User: The target is a bacterial alpha/beta hydrolase.

Target sequence: MNENSIQGFVKSKEWNLQYIIEGQGPDVFVIGSALYYDRTFSKEIRKHCRMIFVDHRGYAGGSSSTKKEDFSLDIILEDMELVRNELGLGKIILVGHSGHGYMALEYAKKYPQNVSHLILMCLTPDLSKKSHELIQSHFQETASEDRKKYFEKRMSKLTEAIAKDPKNAFRIFNIFSGAKSWFDFKYDSDKLWEGIEVNTAMFDHVWGEVFRDIDIKIDLEKIKIPVYLALGRYDYLMPPAYLWDPILPLFADLKIQFFEKSGHTPQLEEPEEFDSAVLSWLKEKKAL

Starting binder: MIDGDAIFIEVVIYNKLNPEFNFSDEEISELADLLISLYRIFFGPPSEVNREEAFKYVDEELAK

The predicted pose of the binder on its target:
Amino acid sequence: MNENSIQGFVKSKEWNLQYIIEGQGPDVFVIGSALYYDRTFSKEIRKHCRMIFVDHRGYAGGSSSTKKEDFSLDIILEDMELVRNELGLGKIILVGHSGHGYMALEYAKKYPQNVSHLILMCLTPDLSKKSHELIQSHFQETASEDRKKYFEKRMSKLTEAIAKDPKNAFRIFNIFSGAKSWFDFKYDSDKLWEGIEVNTAMFDHVWGEVFRDIDIKIDLEKIKIPVYLALGRYDYLMPPAYLWDPILPLFADLKIQFFEKSGHTPQLEEPEEFDSAVLSWLKEKKAL
Amino acid sequence: MIDGDAIFIEVVIYNKLNPEFNFSDEEISELADLLISLYRIFFGPPSEVNREEAFKYVDEELAK
């Protein structure tokens, strides 16, 4: 047990939303899997920020519900607000990675008085069917031959791996598809998932339907705070970054940063560069 | 587009070639549904599958 770390749960109906708190400084709220994101953010950044890693219902224990109405976007945002209140937090620096970026962005639209800064990581403005087609063509056209060969080799064994261990299917899929996620395309992410339970039905509904149809431009004018957009150059889980080009001017105060030796997880892949860039931005925007 | 027939056929073939699993047709369908959901989450929806035709296809190929 890390003596500088606080862990606990906030109960929302039947769900036990885990949180992990570590560090000193302004409150940084990271929505996603408390365990996963505790493992991807550096110890160094926690010397400058009080990091608060928080589950949503897709990772929480206490319920195995598969009902879509238990996982609406509004419910996710209400759970985030519940955790903020239960932990006695004021204004937060809010972080959303990947699909969790939509949770963070929409929370900041709904509760603009509660968010001082917004950090979006490895996110696309559009996750429609057309965008998924662009992901596929972008990977085939621009990834190295070695990366593509390794991806095909791993995916050819996916069905066997999941058939042998279907309870861990989400974890196995992440590990086997890793060539689309990591700058080091052979990186083994297995330890990042240790002890994490995943409600695949929640993810199928929220990622597969809710985020498929999301239009981030709706109510975007409500975002008056500084926004930092971190993107990995080798992120093949997302469509080409040029999809952001027409969206960027719609933000009141936006900085975009590419991490040239990162895929989907720059805080883990380039921790020194990521920490330096984010902390410098937070200082510039008067959070530090 | 991700080929949903290919996903389902691979599960059927794998089960038939690996008797230690001994999955029923229902268990095969459940595994295929799980894989299809994972593809939908990460890579977008696969094409729809005619499972009756897929079972027939596998039976014909294995009879060769």

All structures and binding outcomes here are computed predictions, untested by experiment. What happens with leucine in place of the binder's Tyr14?

Reply: It is predicted to strengthen binding, and this candidate becomes the template, the design that further substitutions build on. In the binder's first helix, tyrosine rests against the target's Glu160 and Ala163. Leucine keeps Glu160 and trades Ala163 for Thr159, suggesting that a compact aliphatic side chain fits this target helix better.

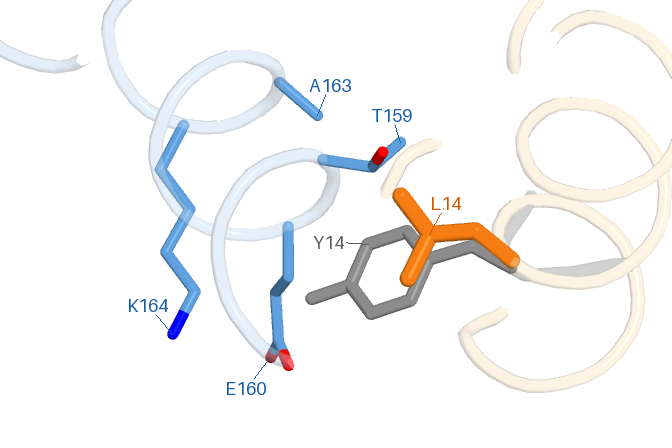
Leucine in place of Tyr14 near target Thr159, Glu160 and Ala163, with the old side chain gray, the new one orange and target residues blue. Here and below, any dashes link polar atoms that lie close in one sampled model; the text follows the consensus of the predictions, so the two can differ.

User: What about lysine in place of Leu14, with proline in place of Leu38?

Reply: Predicted affinity decreases sharply, so the template stays. Lysine gives up packing against target Thr159 and Glu160 for a hydrogen bond to the Ser156 backbone. In the binder's second helix, Leu38 covers target Ala169, Phe170 and Phe173, while proline reaches only Phe173 and may distort the helix. Either substitution could contribute.

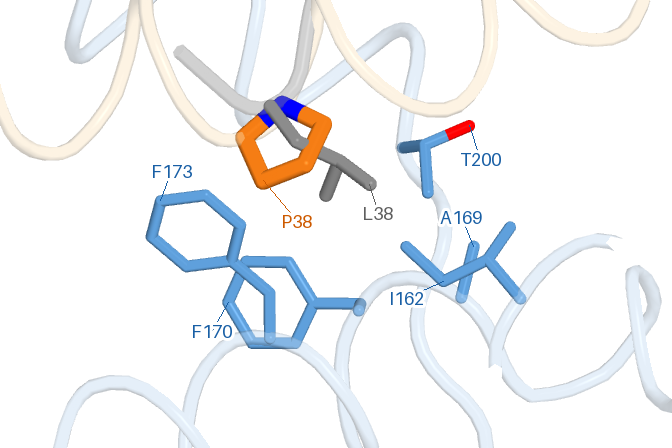
Proline in place of Leu38, with target Ala169, Phe170 and Phe173.

User: And phenylalanine in place of Leu38?

Reply: This candidate ranks lower and is set aside. The ring keeps leucine's target partners and adds Thr200, but binder Leu34 loses target Pro166, and binder Ser37 loses its hydrogen bond to target Asp204. The extra bulk probably displaces its neighbors.

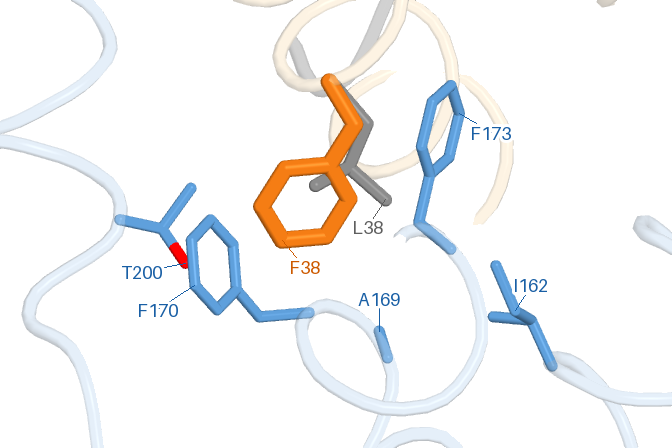
Phenylalanine in place of Leu38, with target Phe170, Phe173 and Thr200.

User: How does lysine in place of Arg40 fare?

Reply: Predicted affinity is essentially unchanged, and the template keeps arginine. From the second helix, both residues form salt bridges with target Asp204 and Glu209. Lysine loses a hydrogen bond to the Asp204 backbone but avoids the like charge of target Arg212. Either positive side chain seems adequate.

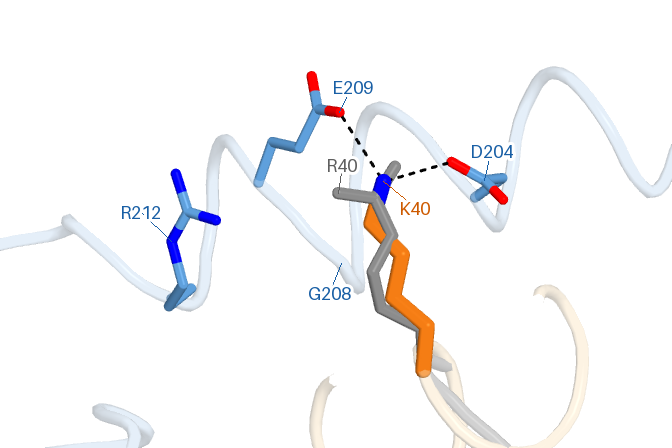
Lysine in place of Arg40, with target Asp204, Glu209 and Arg212.

User: What does lysine in place of Leu14 do alone?

Reply: It is predicted to weaken binding, so leucine stays. Lysine only grazes target Ser156, Thr159 and Glu160, and the lost packing apparently outweighs new polar contacts from binder Asn18 and Glu20. The drop is smaller than when proline accompanies it, implying that Pro38 does harm of its own.

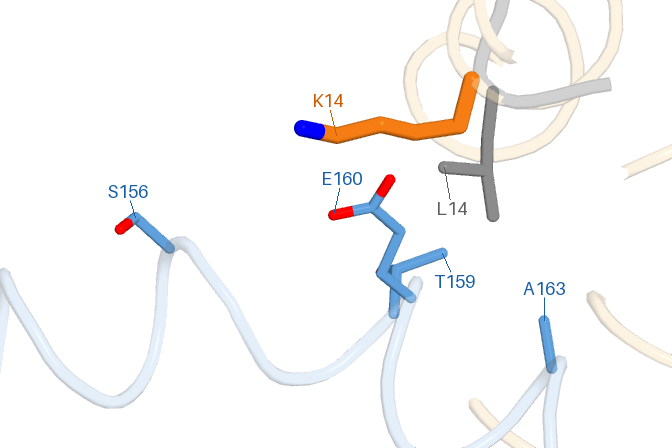
Lysine in place of Leu14, with target Ser156, Thr159 and Glu160.

User: Suppose we put alanine in place of Leu35 and leucine in place of Ile41.

Reply: The predicted effect is strongly negative, and neither is kept. Both sit in the second helix. Alanine is too short to maintain Leu35's contacts with target Thr159 and Ile162. Leu41 retains target Phe170, Phe203 and Trp207 but loses Asp204. Reduced packing is a likely cause, though the two effects cannot be separated.

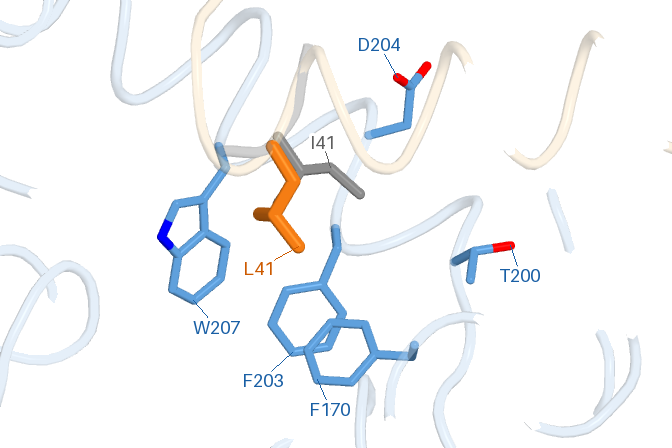
Leucine in place of Ile41, with target Phe170, Phe203, Asp204 and Trp207.

User: What about glutamate in place of Ile13?

Reply: It ranks level with the template and is not adopted. Neither side chain at this first-helix position makes lasting contact with the target, which may be why the added charge is tolerated.

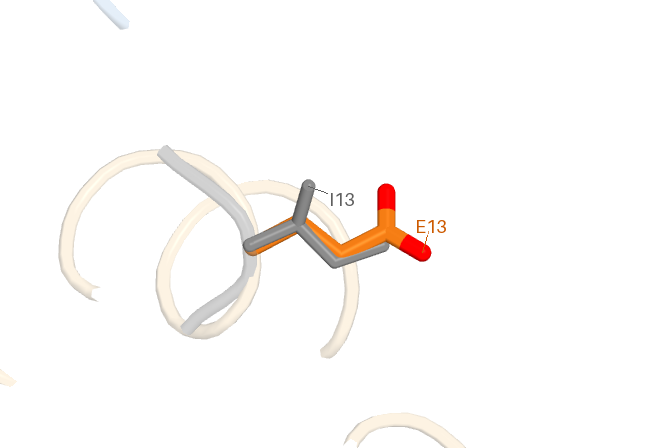
Glutamate in place of Ile13, with no target residue near enough to show.

User: And isoleucine in place of Leu34?

Reply: The predicted effect is neutral, so leucine remains. Leu34, in the second helix, lies against target Pro166 and Ala169, whereas isoleucine only brushes them and Ile162. This position appears to tolerate a looser hydrophobic fit.

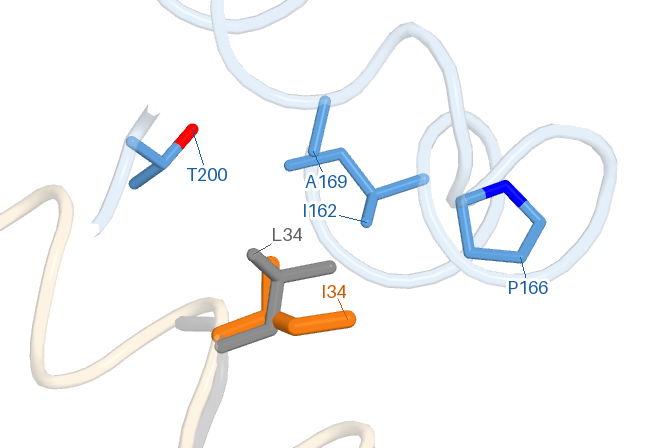
Isoleucine in place of Leu34, with target Ile162, Pro166 and Ala169.

User: What comes of lysine in place of Ile13, together with tyrosine in place of Phe55?

Reply: Predicted affinity increases, and both substitutions enter the template. Neither position, in the first and third helices respectively, has a stable target contact before or after, so contacts do not explain the gain. More polar side chains might suit the binder's own surface, but neither can be credited alone.

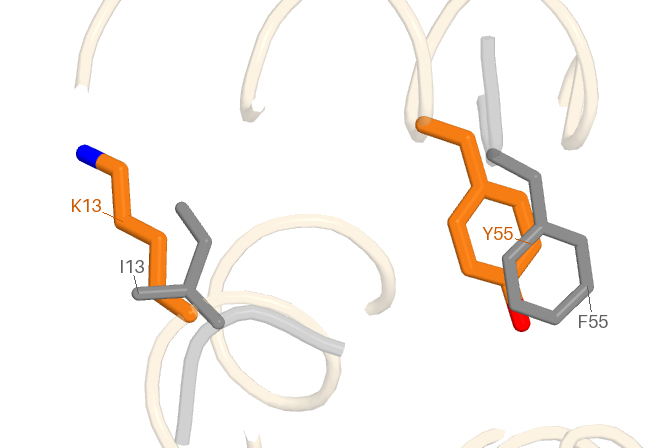
Lysine in place of Ile13 and tyrosine in place of Phe55, with no target residue close enough to draw.

User: On this template, what does lysine in place of Arg40 do?

Reply: Predicted binding again holds steady, and arginine stays. Lysine preserves the salt bridges to target Asp204 and Glu209 without the hydrogen bond to the Asp204 backbone, which suggests that this bond is dispensable.

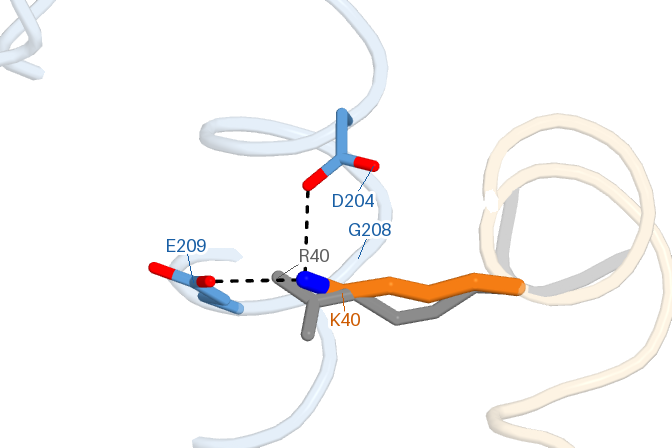
Lysine in place of Arg40, with target Asp204, Gly208 and Glu209.

User: How about phenylalanine in place of Leu38, with valine in place of Arg40?

Reply: This candidate ranks far lower and is dropped. Phenylalanine extends to target Val198 and Thr200, while binder Leu34 loses target Pro166 and binder Ile41 loses target Phe170. Valine, short and uncharged, forfeits both salt bridges and only skims the surface. Phenylalanine alone costs less on an earlier template, so valine probably adds to the damage.

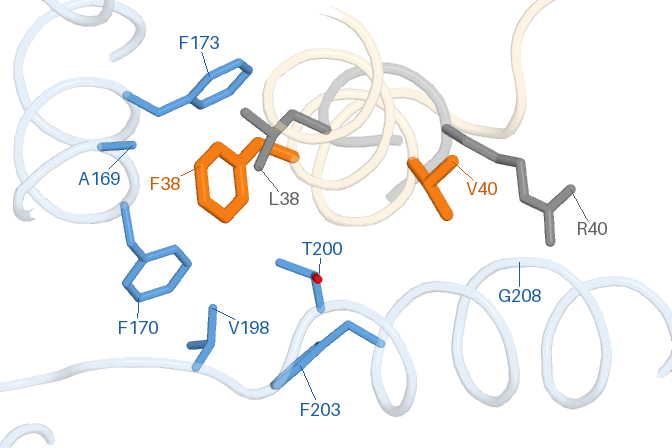
Phenylalanine in place of Leu38 and valine in place of Arg40, with target Phe170, Val198, Thr200 and Gly208.

User: What happens with isoleucine in place of Asn18?

Reply: There is no appreciable change in predicted affinity, and the template keeps asparagine. This loop position goes from having no steady partner to touching target Glu160, as binder Phe21 now does too. Binder Arg40 meanwhile loses its salt bridge to target Glu209. Added packing here brings no evident net benefit.

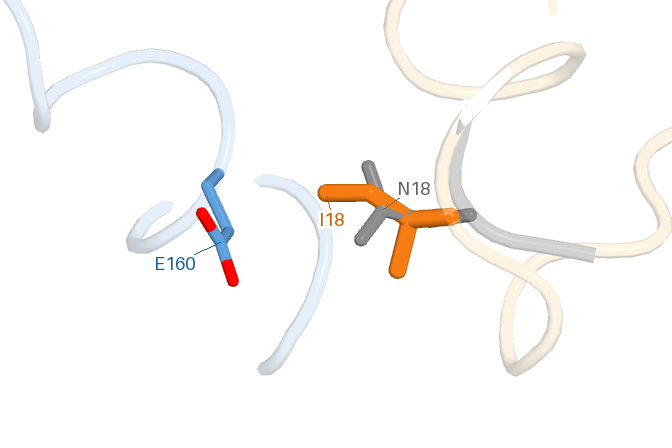
Isoleucine in place of Asn18, with target Glu160.

User: And valine in place of Pro46?

Reply: The predicted effect is positive, making this the new template. Neither residue holds a target contact from this loop position, but the neighboring binder Pro45 now settles against target His132. Removing proline's backbone constraint may let the loop sit better. The gain comes even though binder Arg40 loses target Gly208 and Glu209.

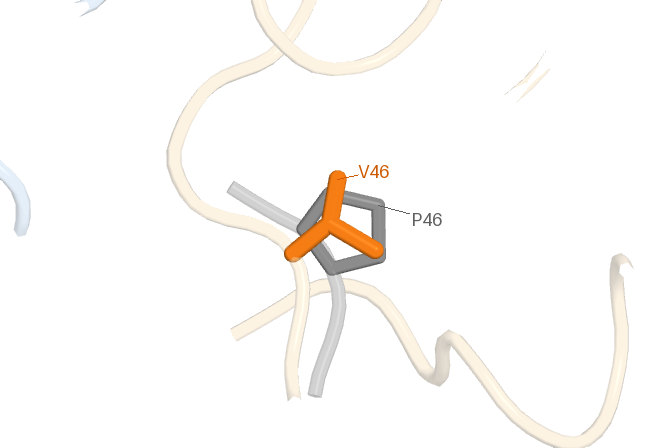
Valine in place of Pro46, with no target residue within drawing distance.

User: What about aspartate in place of Glu10?

Reply: It ranks about the same, so glutamate is retained. Glu10, in the first helix, touches and hydrogen bonds to target Thr159, which the shorter aspartate hardly reaches. That bond may matter little, or a new contact between binder Leu35 and target Leu158 may compensate.

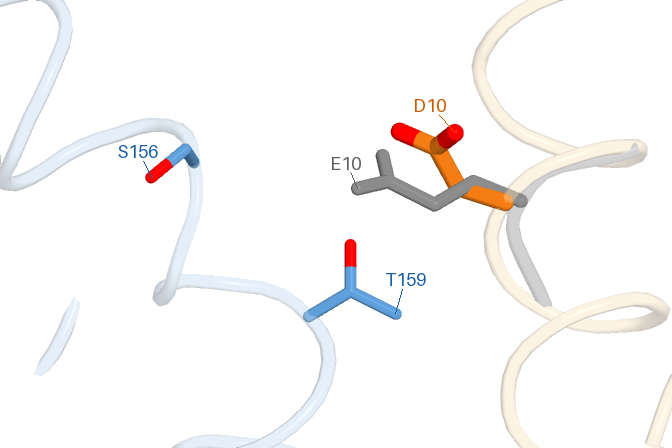
Aspartate in place of Glu10, with target Ser156 and Thr159.

User: How does isoleucine in place of Pro45 fare?

Reply: Predicted affinity decreases, and proline stays. In its loop, Pro45 lies against target Lys129 and His132, while isoleucine keeps Lys129 but exchanges His132 for Arg212. Proline's ring may both shape the loop and fit the histidine better.

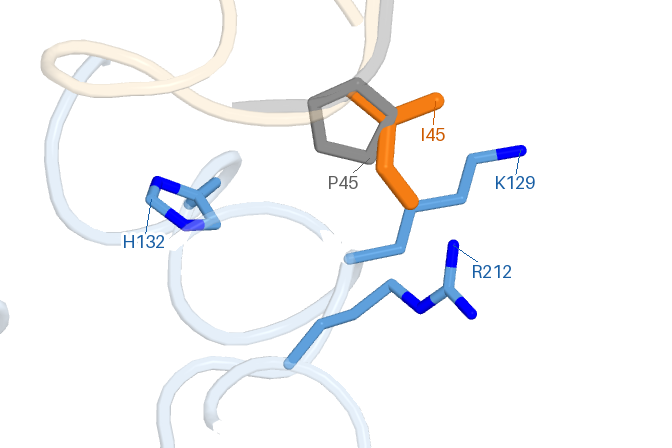
Isoleucine in place of Pro45, with target Lys129, His132 and Arg212.

User: And phenylalanine in place of Glu10, with isoleucine in place of Leu38?

Reply: The pair is predicted to weaken binding and is not carried forward. Phenylalanine touches target Thr159 but cannot make glutamate's hydrogen bond. Isoleucine keeps leucine's partners, yet nearby packing shifts: binder Tyr39 loses target Met155 and Phe173, and binder Phe43 trades target Phe151 for Met155. That rearrangement may explain the decline, but it cannot be assigned to either substitution.

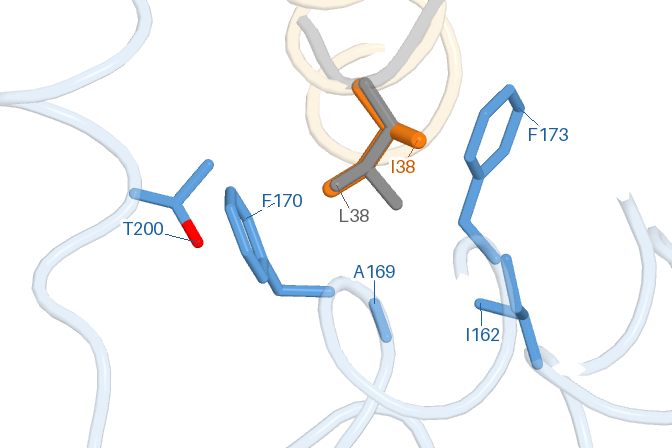
Isoleucine in place of Leu38, with target Ala169, Phe170 and Phe173.

User: Which design ranks highest overall?

Reply: The current template, with leucine in place of Tyr14, lysine in place of Ile13, tyrosine in place of Phe55 and valine in place of Pro46. It ranks far higher than the starting binder, and its interface is predicted with confidence.

Its sequence is: MIDGDAIFIEVVKLNKLNPEFNFSDEEISELADLLISLYRIFFGPVSEVNREEAYKYVDEELAK

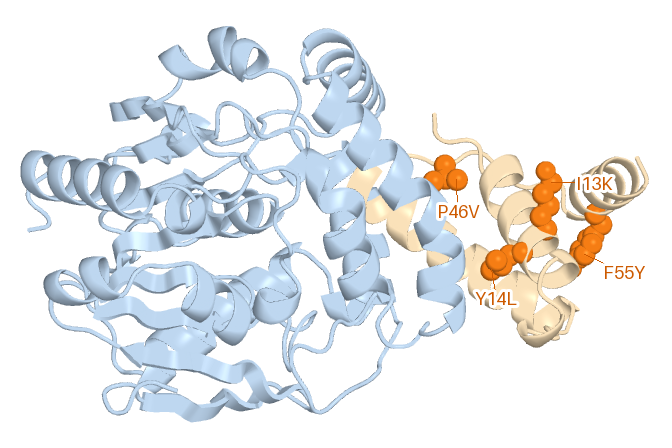
The whole final complex, with the target pale blue, the binder pale orange and side chains that differ from the start as orange spheres.

User: What does this target want from a binder?

Reply: The predictions favor a hydrophobic face on the binder's second helix. Leu38, Tyr39, Ile41, Phe42 and Phe43 cover a largely aromatic target patch around Phe170 and Phe173, while binder Leu31, Leu34 and Leu35 extend the packing toward target Ile162 and Pro166. Leucine is preferred at binder position 38, where every candidate with a replacement ranks lower. The case for Leu31, Tyr39, Phe42 and Phe43 rests on modelled contacts alone.

Around that core, the predictions favor leucine at binder position 14 against target Thr159 and Glu160, arginine or lysine at 40 near target Asp204, and proline at 45 against target His132, followed by valine at 46. Away from the interface, binder Lys13 and Tyr55 are favored as a pair.

They disfavor lysine at 14, a bulky ring or proline at 38, and isoleucine at 45. The binder pairs Ala35 with Leu41, Phe38 with Val40, and Phe10 with Ile38 are also predicted to weaken binding. Reaching more target residues does not by itself raise predicted affinity, so a substitution is best judged together with its effect on its neighbors.